# Recognition of a BrnT Family Toxin by a Helical Minibinder

The target was a BrnT family toxin from Sphingomonadales, and the binder was an 87-residue minibinder.

Target sequence: MEVLMTVFQPVSHSSDRVMAVLVAGLELEFGRGAAEALAQRFIAAEECDFTWDARDQERWLGAYEAPGDSDFELDRVAIIGFLDRQWFVAVCIVDGDGMAHGMIGRRTFSNEQGARKAFVTQR

Starting design: SKEELEKINKIANKILKRDLKLLKAMVEEFPPGTSKKEAAKKIKRVFEQLRDIQVERYIPNTSMTKEELRELIKKIQENVIKNFFNQ

Co-folded model of the target and the binder:
């Protein structure tokens, strides 16, 4: 009864469209595999920056130990905010200058109360 | 106004940061021996394809018109490429 194909799945207006345009352009210059990897890195960095900038509150979770060699002291920071008409809770990887280097999780909520509950328990 | 300039500078800095990260990622994907001229040309083409989608992504955060924002993004893209490869 339910037939799910990538082409027929619902697509968000901003992220999925940006992904498609970017992959199409990058594929011409780098080939499909590299194009998909580059596009994913760009989209992830963009989502991290938008989410970090939209934070309302922060909660420090502890040090983050990056795999391999790391020149930065990084921290895990839980954040709660409102972006694109949704409440969110995320964990960002942040350096000592307050720059977000990555995001290791993001959940969205239809209301503030649900987000607040998730924020205070986020590990 | 002073407030308007501050908002424009904030958006410009976000766009510059985004473009520089993408440029650096693209540079890592070029085969060894790729010339600066060839790399810059390919990156320019990618940036041109991204330009209109970046307008859509950033327009809600600015008081600029779409045309003004598009020109700002174009200038940033050109400067990012020039500065990266001329140094």
């Amino acid at each position: 009864m339910e037939v799910l194909m990538t082409v027929f799945q619902p697509v968000s207006h901003s992220s999925d469209r940006v992904m498609a345009v970017l992959v199409a352009g990058l594929e011409l210059e780098f080939g499909r595999g590299a194009a998909e990897a580059l596009a994913q890195r760009f989209i992830a960095a963009e989502e991290c920056d938008f989410t970090w900038d939209a934070r309302d509150q922060e909660r420090w979770l502890g040090a983050y130990e990056a795999p391999g060699d790391s020149d930065f002291e990084l921290d895990r920071v839980a954040i709660i905010g409102f972006l694109d008409r949704q409440w969110f809770v995320a964990v960002c990887i942040v350096d000592g200058d307050g720059m977000a280097h990555g995001m290791i999780g993001r959940r969205t909520f239809s209301n503030e109360q649900g987000a607040r509950k998730a924020f205070v328990t986020q590990r | 106004s002073k407030e308007e300039l501050e908002k424009i500078n904030k958006i410009a800095n976000k766009i510059l940061k985004r473009d520089l990260k993408l440029l650096k990622a693209m540079v890592e994907e070029f085969p060894p021996g790729t010339s600066k001229k060839e790399a810059a040309k390919k990156i320019k083409r990618v940036f041109e394809q991204l330009r209109d989608i970046q307008v859509e992504r950033y327009i809600p955060n600015t008081s600029m018109t779409k045309e003004e924002l598009r020109e700002l993004i174009k200038k940033i893209q050109e400067n990012v490429i020039k500065n990266f490869f001329n140094q």

The site was mostly helical. It combined hydrophobic target residues, including Val18, Leu26, Phe30, Leu38, Phe42 and Phe50, with the basic Arg17 and Arg41 and the acidic Glu29, Glu46, Glu47, Asp49 and Asp53. The binder faced it with its first two helices.

All structures and binding effects described here were predicted, and none of the binders was made or tested. Each trial modified the current lead, initially the starting design, and was judged against it.

## 1. Y58F

Binder Tyr58, in helix 2, rested against target Phe50. The phenylalanine variant scored below the starting design and was dropped. It yielded no reliable pose, so the contacts could not explain the result, although the missing hydroxyl suggested a polar role for this residue.

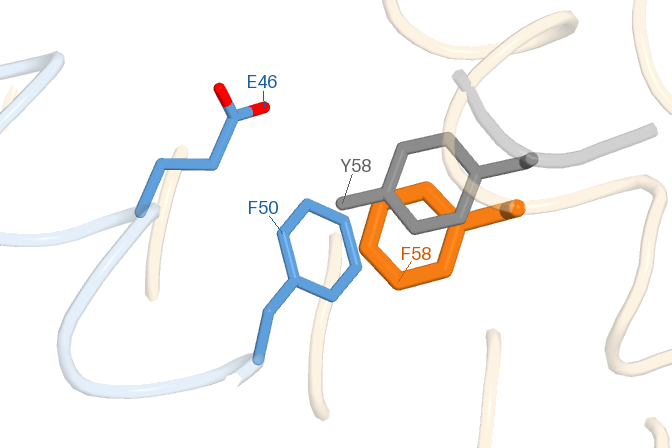
Y58F, with the old side chain in gray, the new one in orange, and target Glu46 and Phe50 in blue. In every panel, a dashed line is a polar contact in that particular model; the discussion ignores those that don't recur across predictions.

## 2. A25D

In helix 1, binder Ala25 only grazed target Leu38 and Arg41. Aspartate was predicted to be highly advantageous, and this variant became the current lead.

Asp25 formed a salt bridge with target Arg41, probably the main benefit, since alanine had offered that charge no partner. Elsewhere, binder Arg57 gained a hydrogen bond to target Ser15. The improvement came despite some lost packing and the approach of binder Lys21 to the similarly charged Arg41.

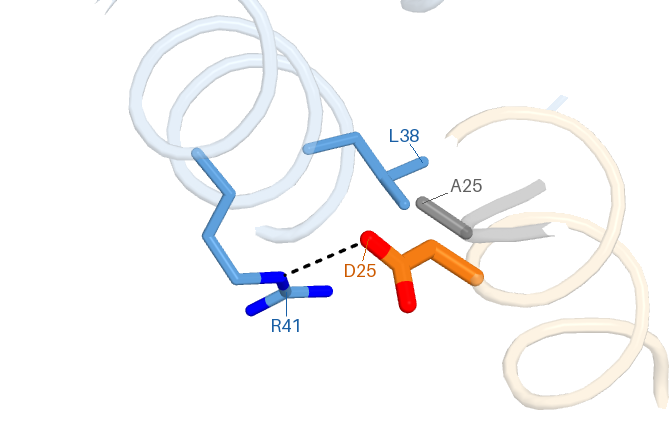
A25D beside target Leu38 and Arg41.

## 3. E56A

Binder Glu56, in helix 2, made a salt bridge with target Arg17. Truncation to alanine was predicted to be tolerated but brought no gain, so glutamate stayed. Ala56 had no persistent target contact. The ion pair apparently contributed little, as often happens when water competes for both charges, or new packing between binder Ile53 and target Leu22 compensated.

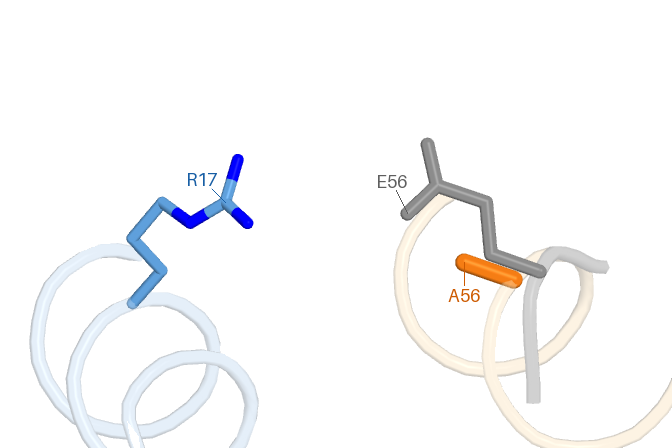
E56A beside target Arg17.

## 4. E29Y

The binder's Glu29, in helix 1, lay against target Phe30 and Leu38. Tyrosine scored about level with it and was not adopted. The ring kept those contacts and reached target Ala34, while binder Glu28 paired with target Arg41 and binder Lys17 left target Met99. Covering more of this hydrophobic patch brought no evident net benefit.

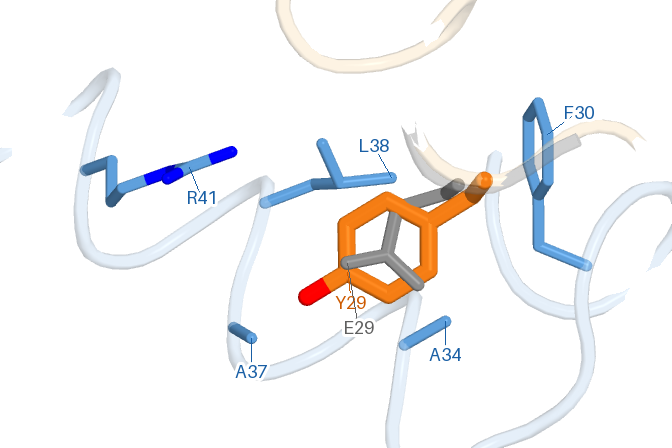
E29Y with target Phe30, Ala34, Leu38 and Arg41.

## 5. R57Y

From helix 2, binder Arg57 formed salt bridges with target Glu46 and Glu47, hydrogen-bonded to Ser15, and packed against Val18, Glu46 and Phe50. The tyrosine variant was far inferior by the score and was discarded.

Tyr57 preserved the packing but none of the polar interactions, and neighbouring binder Tyr58 lost contact with target Phe50. This acidic part of the site therefore seemed to call for positive charge as well as bulk.

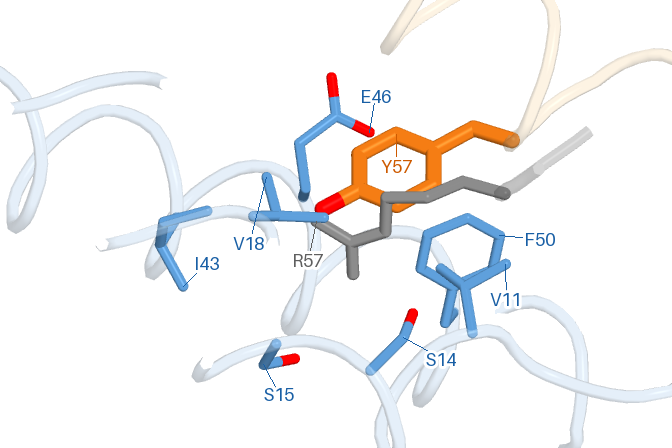
R57Y among target Ser15, Val18, Glu46 and Phe50.

## 6. D25K

This substitution reversed the charge of binder Asp25, the partner of target Arg41. It was predicted to be severely damaging, and aspartate was retained. No dependable pose emerged, but repulsion between lysine and Arg41 would fit both this result and the earlier advantage of aspartate over alanine.

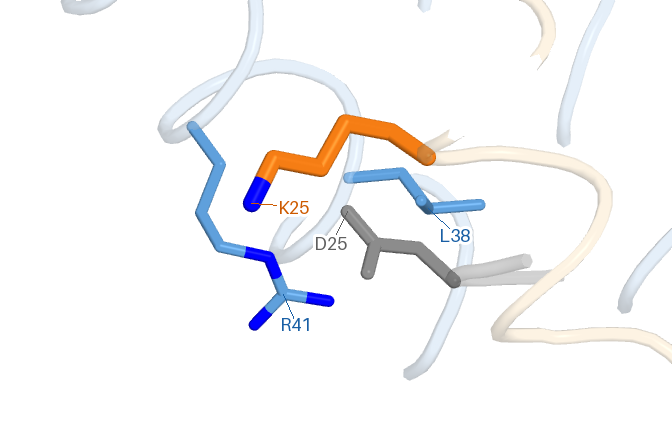
D25K near target Leu38 and Arg41.

## 7. R45K

Binder Arg45, in helix 2, formed a salt bridge with target Glu29. Lysine left the score essentially unchanged, and the current lead stood. The shorter side chain scarcely reached Glu29, suggesting that this ion pair was dispensable. The hydrogen bond from binder Arg57 to target Ser15 also disappeared at no apparent cost.

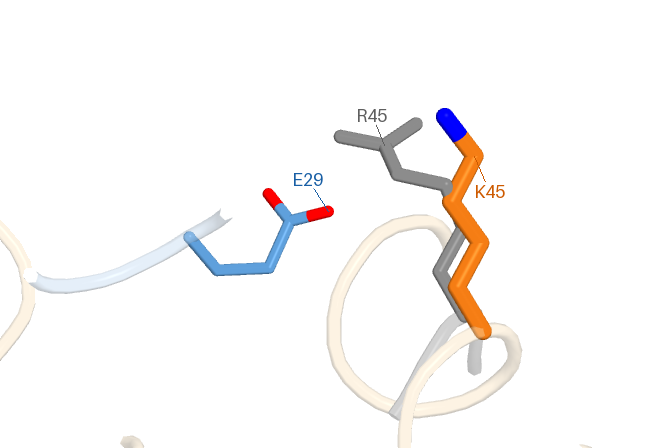
R45K opposite target Glu29.

## 8. K42R and Q49V

Two helix 2 residues changed together. Binder Lys42 had leaned on target Glu29, while binder Gln49 had only brushed target Val21, Gly25 and Leu28. The double variant was superior by the score, and both substitutions entered the current lead.

Arg42 kept the packing against target Glu29 and added a salt bridge and a hydrogen bond to its backbone. Val49 settled against target Gly25, and binder Leu22, Val46 and Ile53 gained packing. A guanidinium group can engage side chain and backbone at once, and glycine leaves room for a nonpolar neighbour. Either effect might have helped, but neither substitution was tried alone.

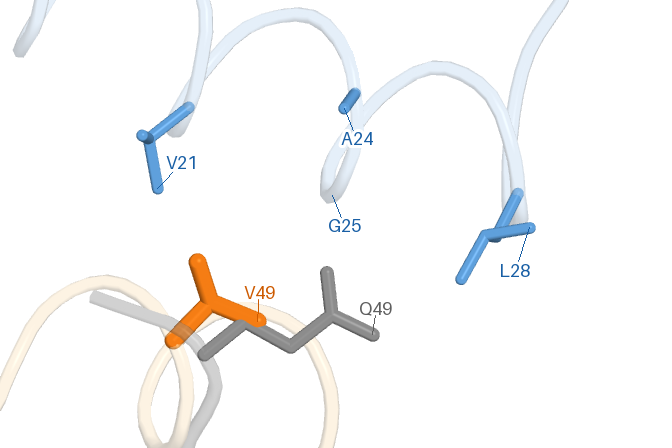
Q49V facing target Val21, Ala24, Gly25 and Leu28.

## 9. K14L

Binder Lys14, in helix 1, formed an ion pair with target Asp53. With leucine there, the design scored below the current lead and was set aside. Leu14 packed against target Phe8 and Asp49, while binder Gln54, Glu56 and Arg57 each lost a contact. The new packing apparently could not offset the missing salt bridge and the disturbance along helix 2.

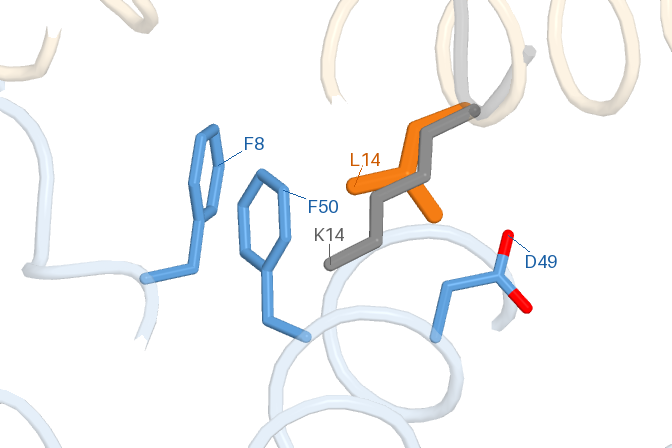
K14L near target Phe8, Asp49 and Phe50, with the old binder superimposed on the new pose.

## 10. K21I

Binder Lys21, in helix 1, sat close to the positive charge of target Arg41. Isoleucine was predicted to be neutral in effect and was not carried forward. It removed the like-charge pairing and touched target Val3 and Met5, so any original repulsion was probably mild.

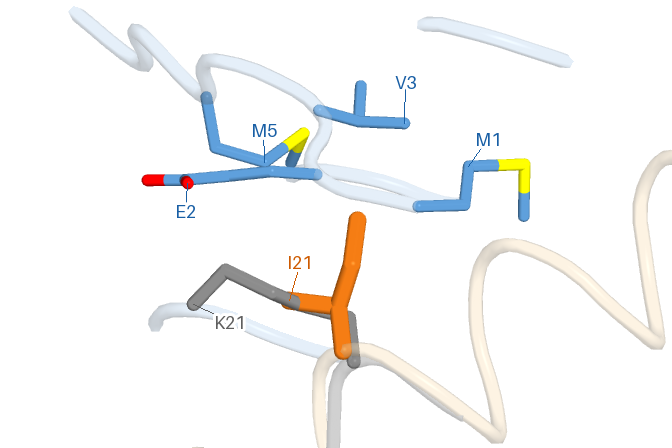
K21I with target Met1, Glu2, Val3 and Met5.

## 11. M26K

Binder Met26, in helix 1, nestled against target Leu26, Phe30 and Leu38. Lysine scored far below methionine and was rejected. The variant could not be placed reliably on the target. A likely cause was the cost of burying a charge among hydrophobic side chains.

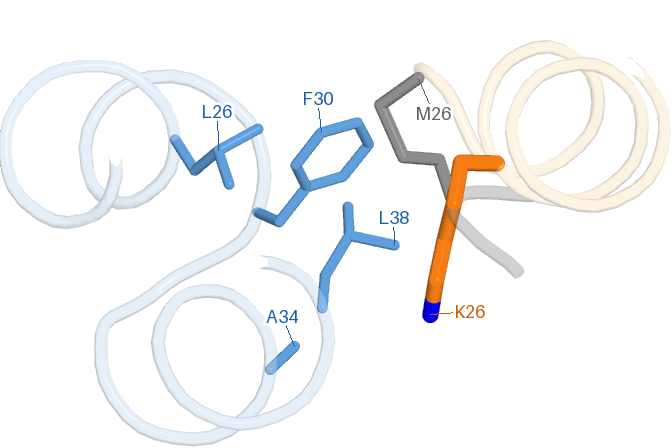
M26K among target Leu26, Phe30, Ala34 and Leu38.

## 12. D25W and E56W

Tryptophans replaced binder Asp25 and Glu56, the respective salt-bridge partners of target Arg41 and Arg17. The combination was inferior by the score and was not kept.

Both bridges gave way to packing, Trp25 against target Arg41 and Phe42, and Trp56 against target Val18. Earlier trials made the loss of Asp25 the likelier cause, although tolerance of alanine at position 56 did not establish tolerance of tryptophan.

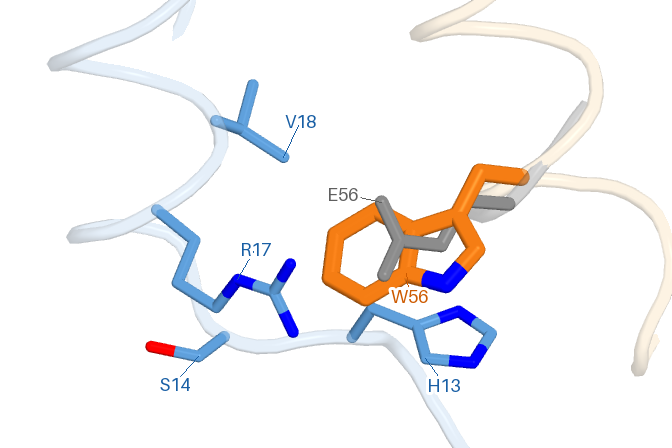
E56W with target His13, Ser14, Arg17 and Val18.

## 13. L22M and Y58W

Binder Leu22, in helix 1, contacted target Leu38 and Phe42. Binder Tyr58 by now hydrogen-bonded to target Glu46 and lay against both it and Phe50. Changing the two together was predicted to be strongly damaging, and the current lead remained.

Met22 touched target Arg41 and Phe42 but not Leu38. Trp58 kept the hydrogen bond and the Phe50 contact, but no longer packed against Glu46. Binder Arg18 and Arg57 also lost contacts. Altered shape may have unsettled the fit, though neither substitution could be singled out.

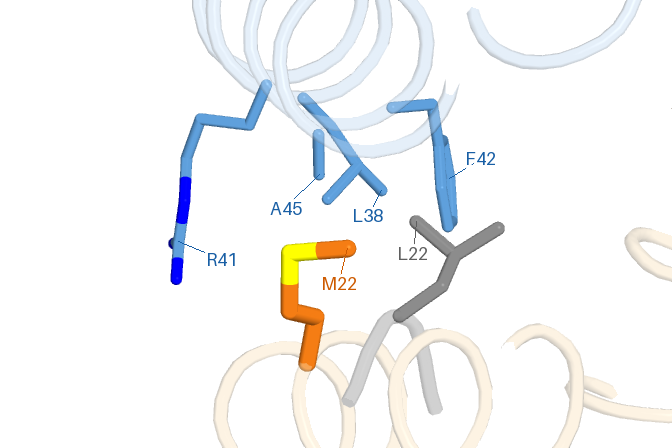
L22M beside target Leu38, Arg41, Phe42 and Ala45.

## 14. R42H and E56M

Binder Arg42 engaged the side chain and backbone of target Glu29, and binder Glu56 paired with target Arg17. The variant carrying histidine and methionine scored far below the current lead and went no further.

His42 still touched and hydrogen-bonded to Glu29 but formed no salt bridge, while Met56 made only glancing contact with target Arg17 and Val18. Since Glu56 had seemed expendable, losing arginine was the more plausible cause, though this was not isolated.

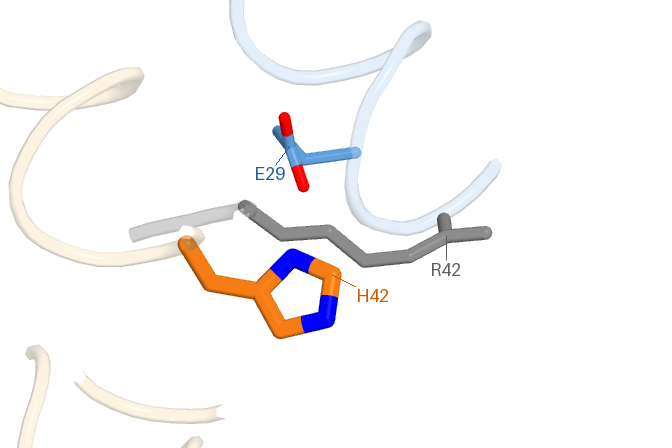
R42H opposite target Glu29.

## 15. R18S

From helix 1, binder Arg18 packed against target Ala45, formed a salt bridge with Asp49 and hydrogen-bonded to the backbone of Ala100. Serine was predicted to be damaging, so arginine stayed.

Ser18 instead touched target Phe42 and hydrogen-bonded to Glu46, while binder Lys17 took over the pairing with Asp49. Binder Leu22, Gln54 and Arg57 lost contacts. A nearby charge apparently could not replace arginine's combination of reach and hydrogen bonding.

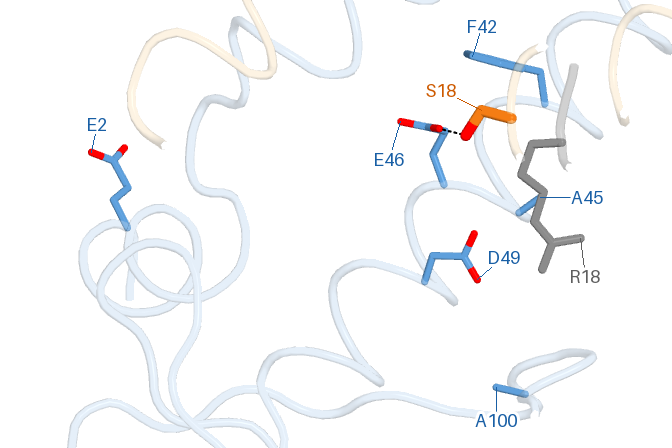
R18S with target Phe42, Ala45, Glu46, Asp49 and Ala100.

## 16. V49I

Binder Val49 lay against target Gly25. Isoleucine was predicted to be tolerated without advantage, and valine was retained. Ile49 made the same contact, suggesting that its extra carbon found room but nothing useful to touch.

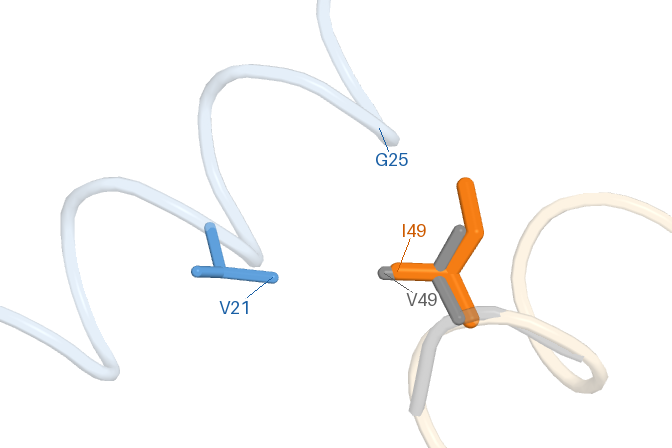
V49I facing target Val21 and Gly25.

## The resulting design

The best design carried A25D, K42R and Q49V. It scored far above the starting design, and its interface was predicted with confidence.

Final sequence: SKEELEKINKIANKILKRDLKLLKDMVEEFPPGTSKKEAAKRIKRVFEVLRDIQVERYIPNTSMTKEELRELIKKIQENVIKNFFNQ

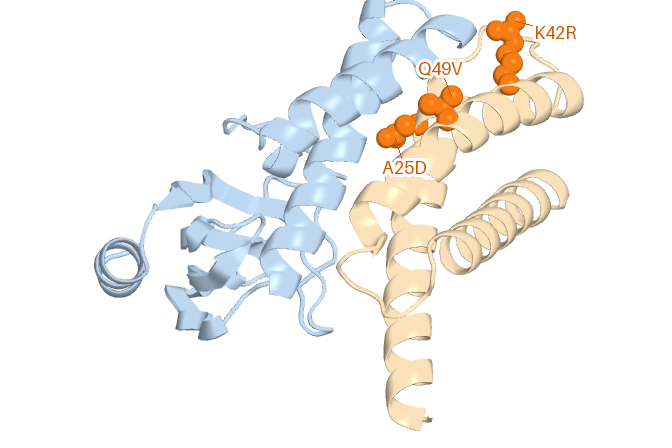
The final complex, with the target in pale blue, the binder in pale orange, and the side chains changed by A25D, K42R and Q49V as orange spheres.

## What this target wants from a binder

The predictions favored a hydrophobic centre flanked by well-placed charges. Binder Met26 and Leu22 covered the patch formed by target Leu26, Phe30, Leu38 and Phe42. Around them, the preferred binder residues were aspartate at 25 for target Arg41, arginine at 57 for Glu46 and Glu47, arginine at 18 for Asp49, lysine at 14 for Asp53, and tyrosine at 58 for Glu46 and Phe50. Arginine at 42, facing target Glu29, was favored jointly with valine at 49, over target Gly25, where isoleucine served about as well.

Binder positions 21, 29, 45 and 56 each accepted a single substitution without clear gain or loss, so not every modelled salt bridge mattered equally. The predictions disfavored lysine at 25 or 26, removal of the basic side chains at 14, 18 and 57, and loss of the hydroxyl at 58. Exchanging a charged partnership for hydrophobic packing was never predicted to help.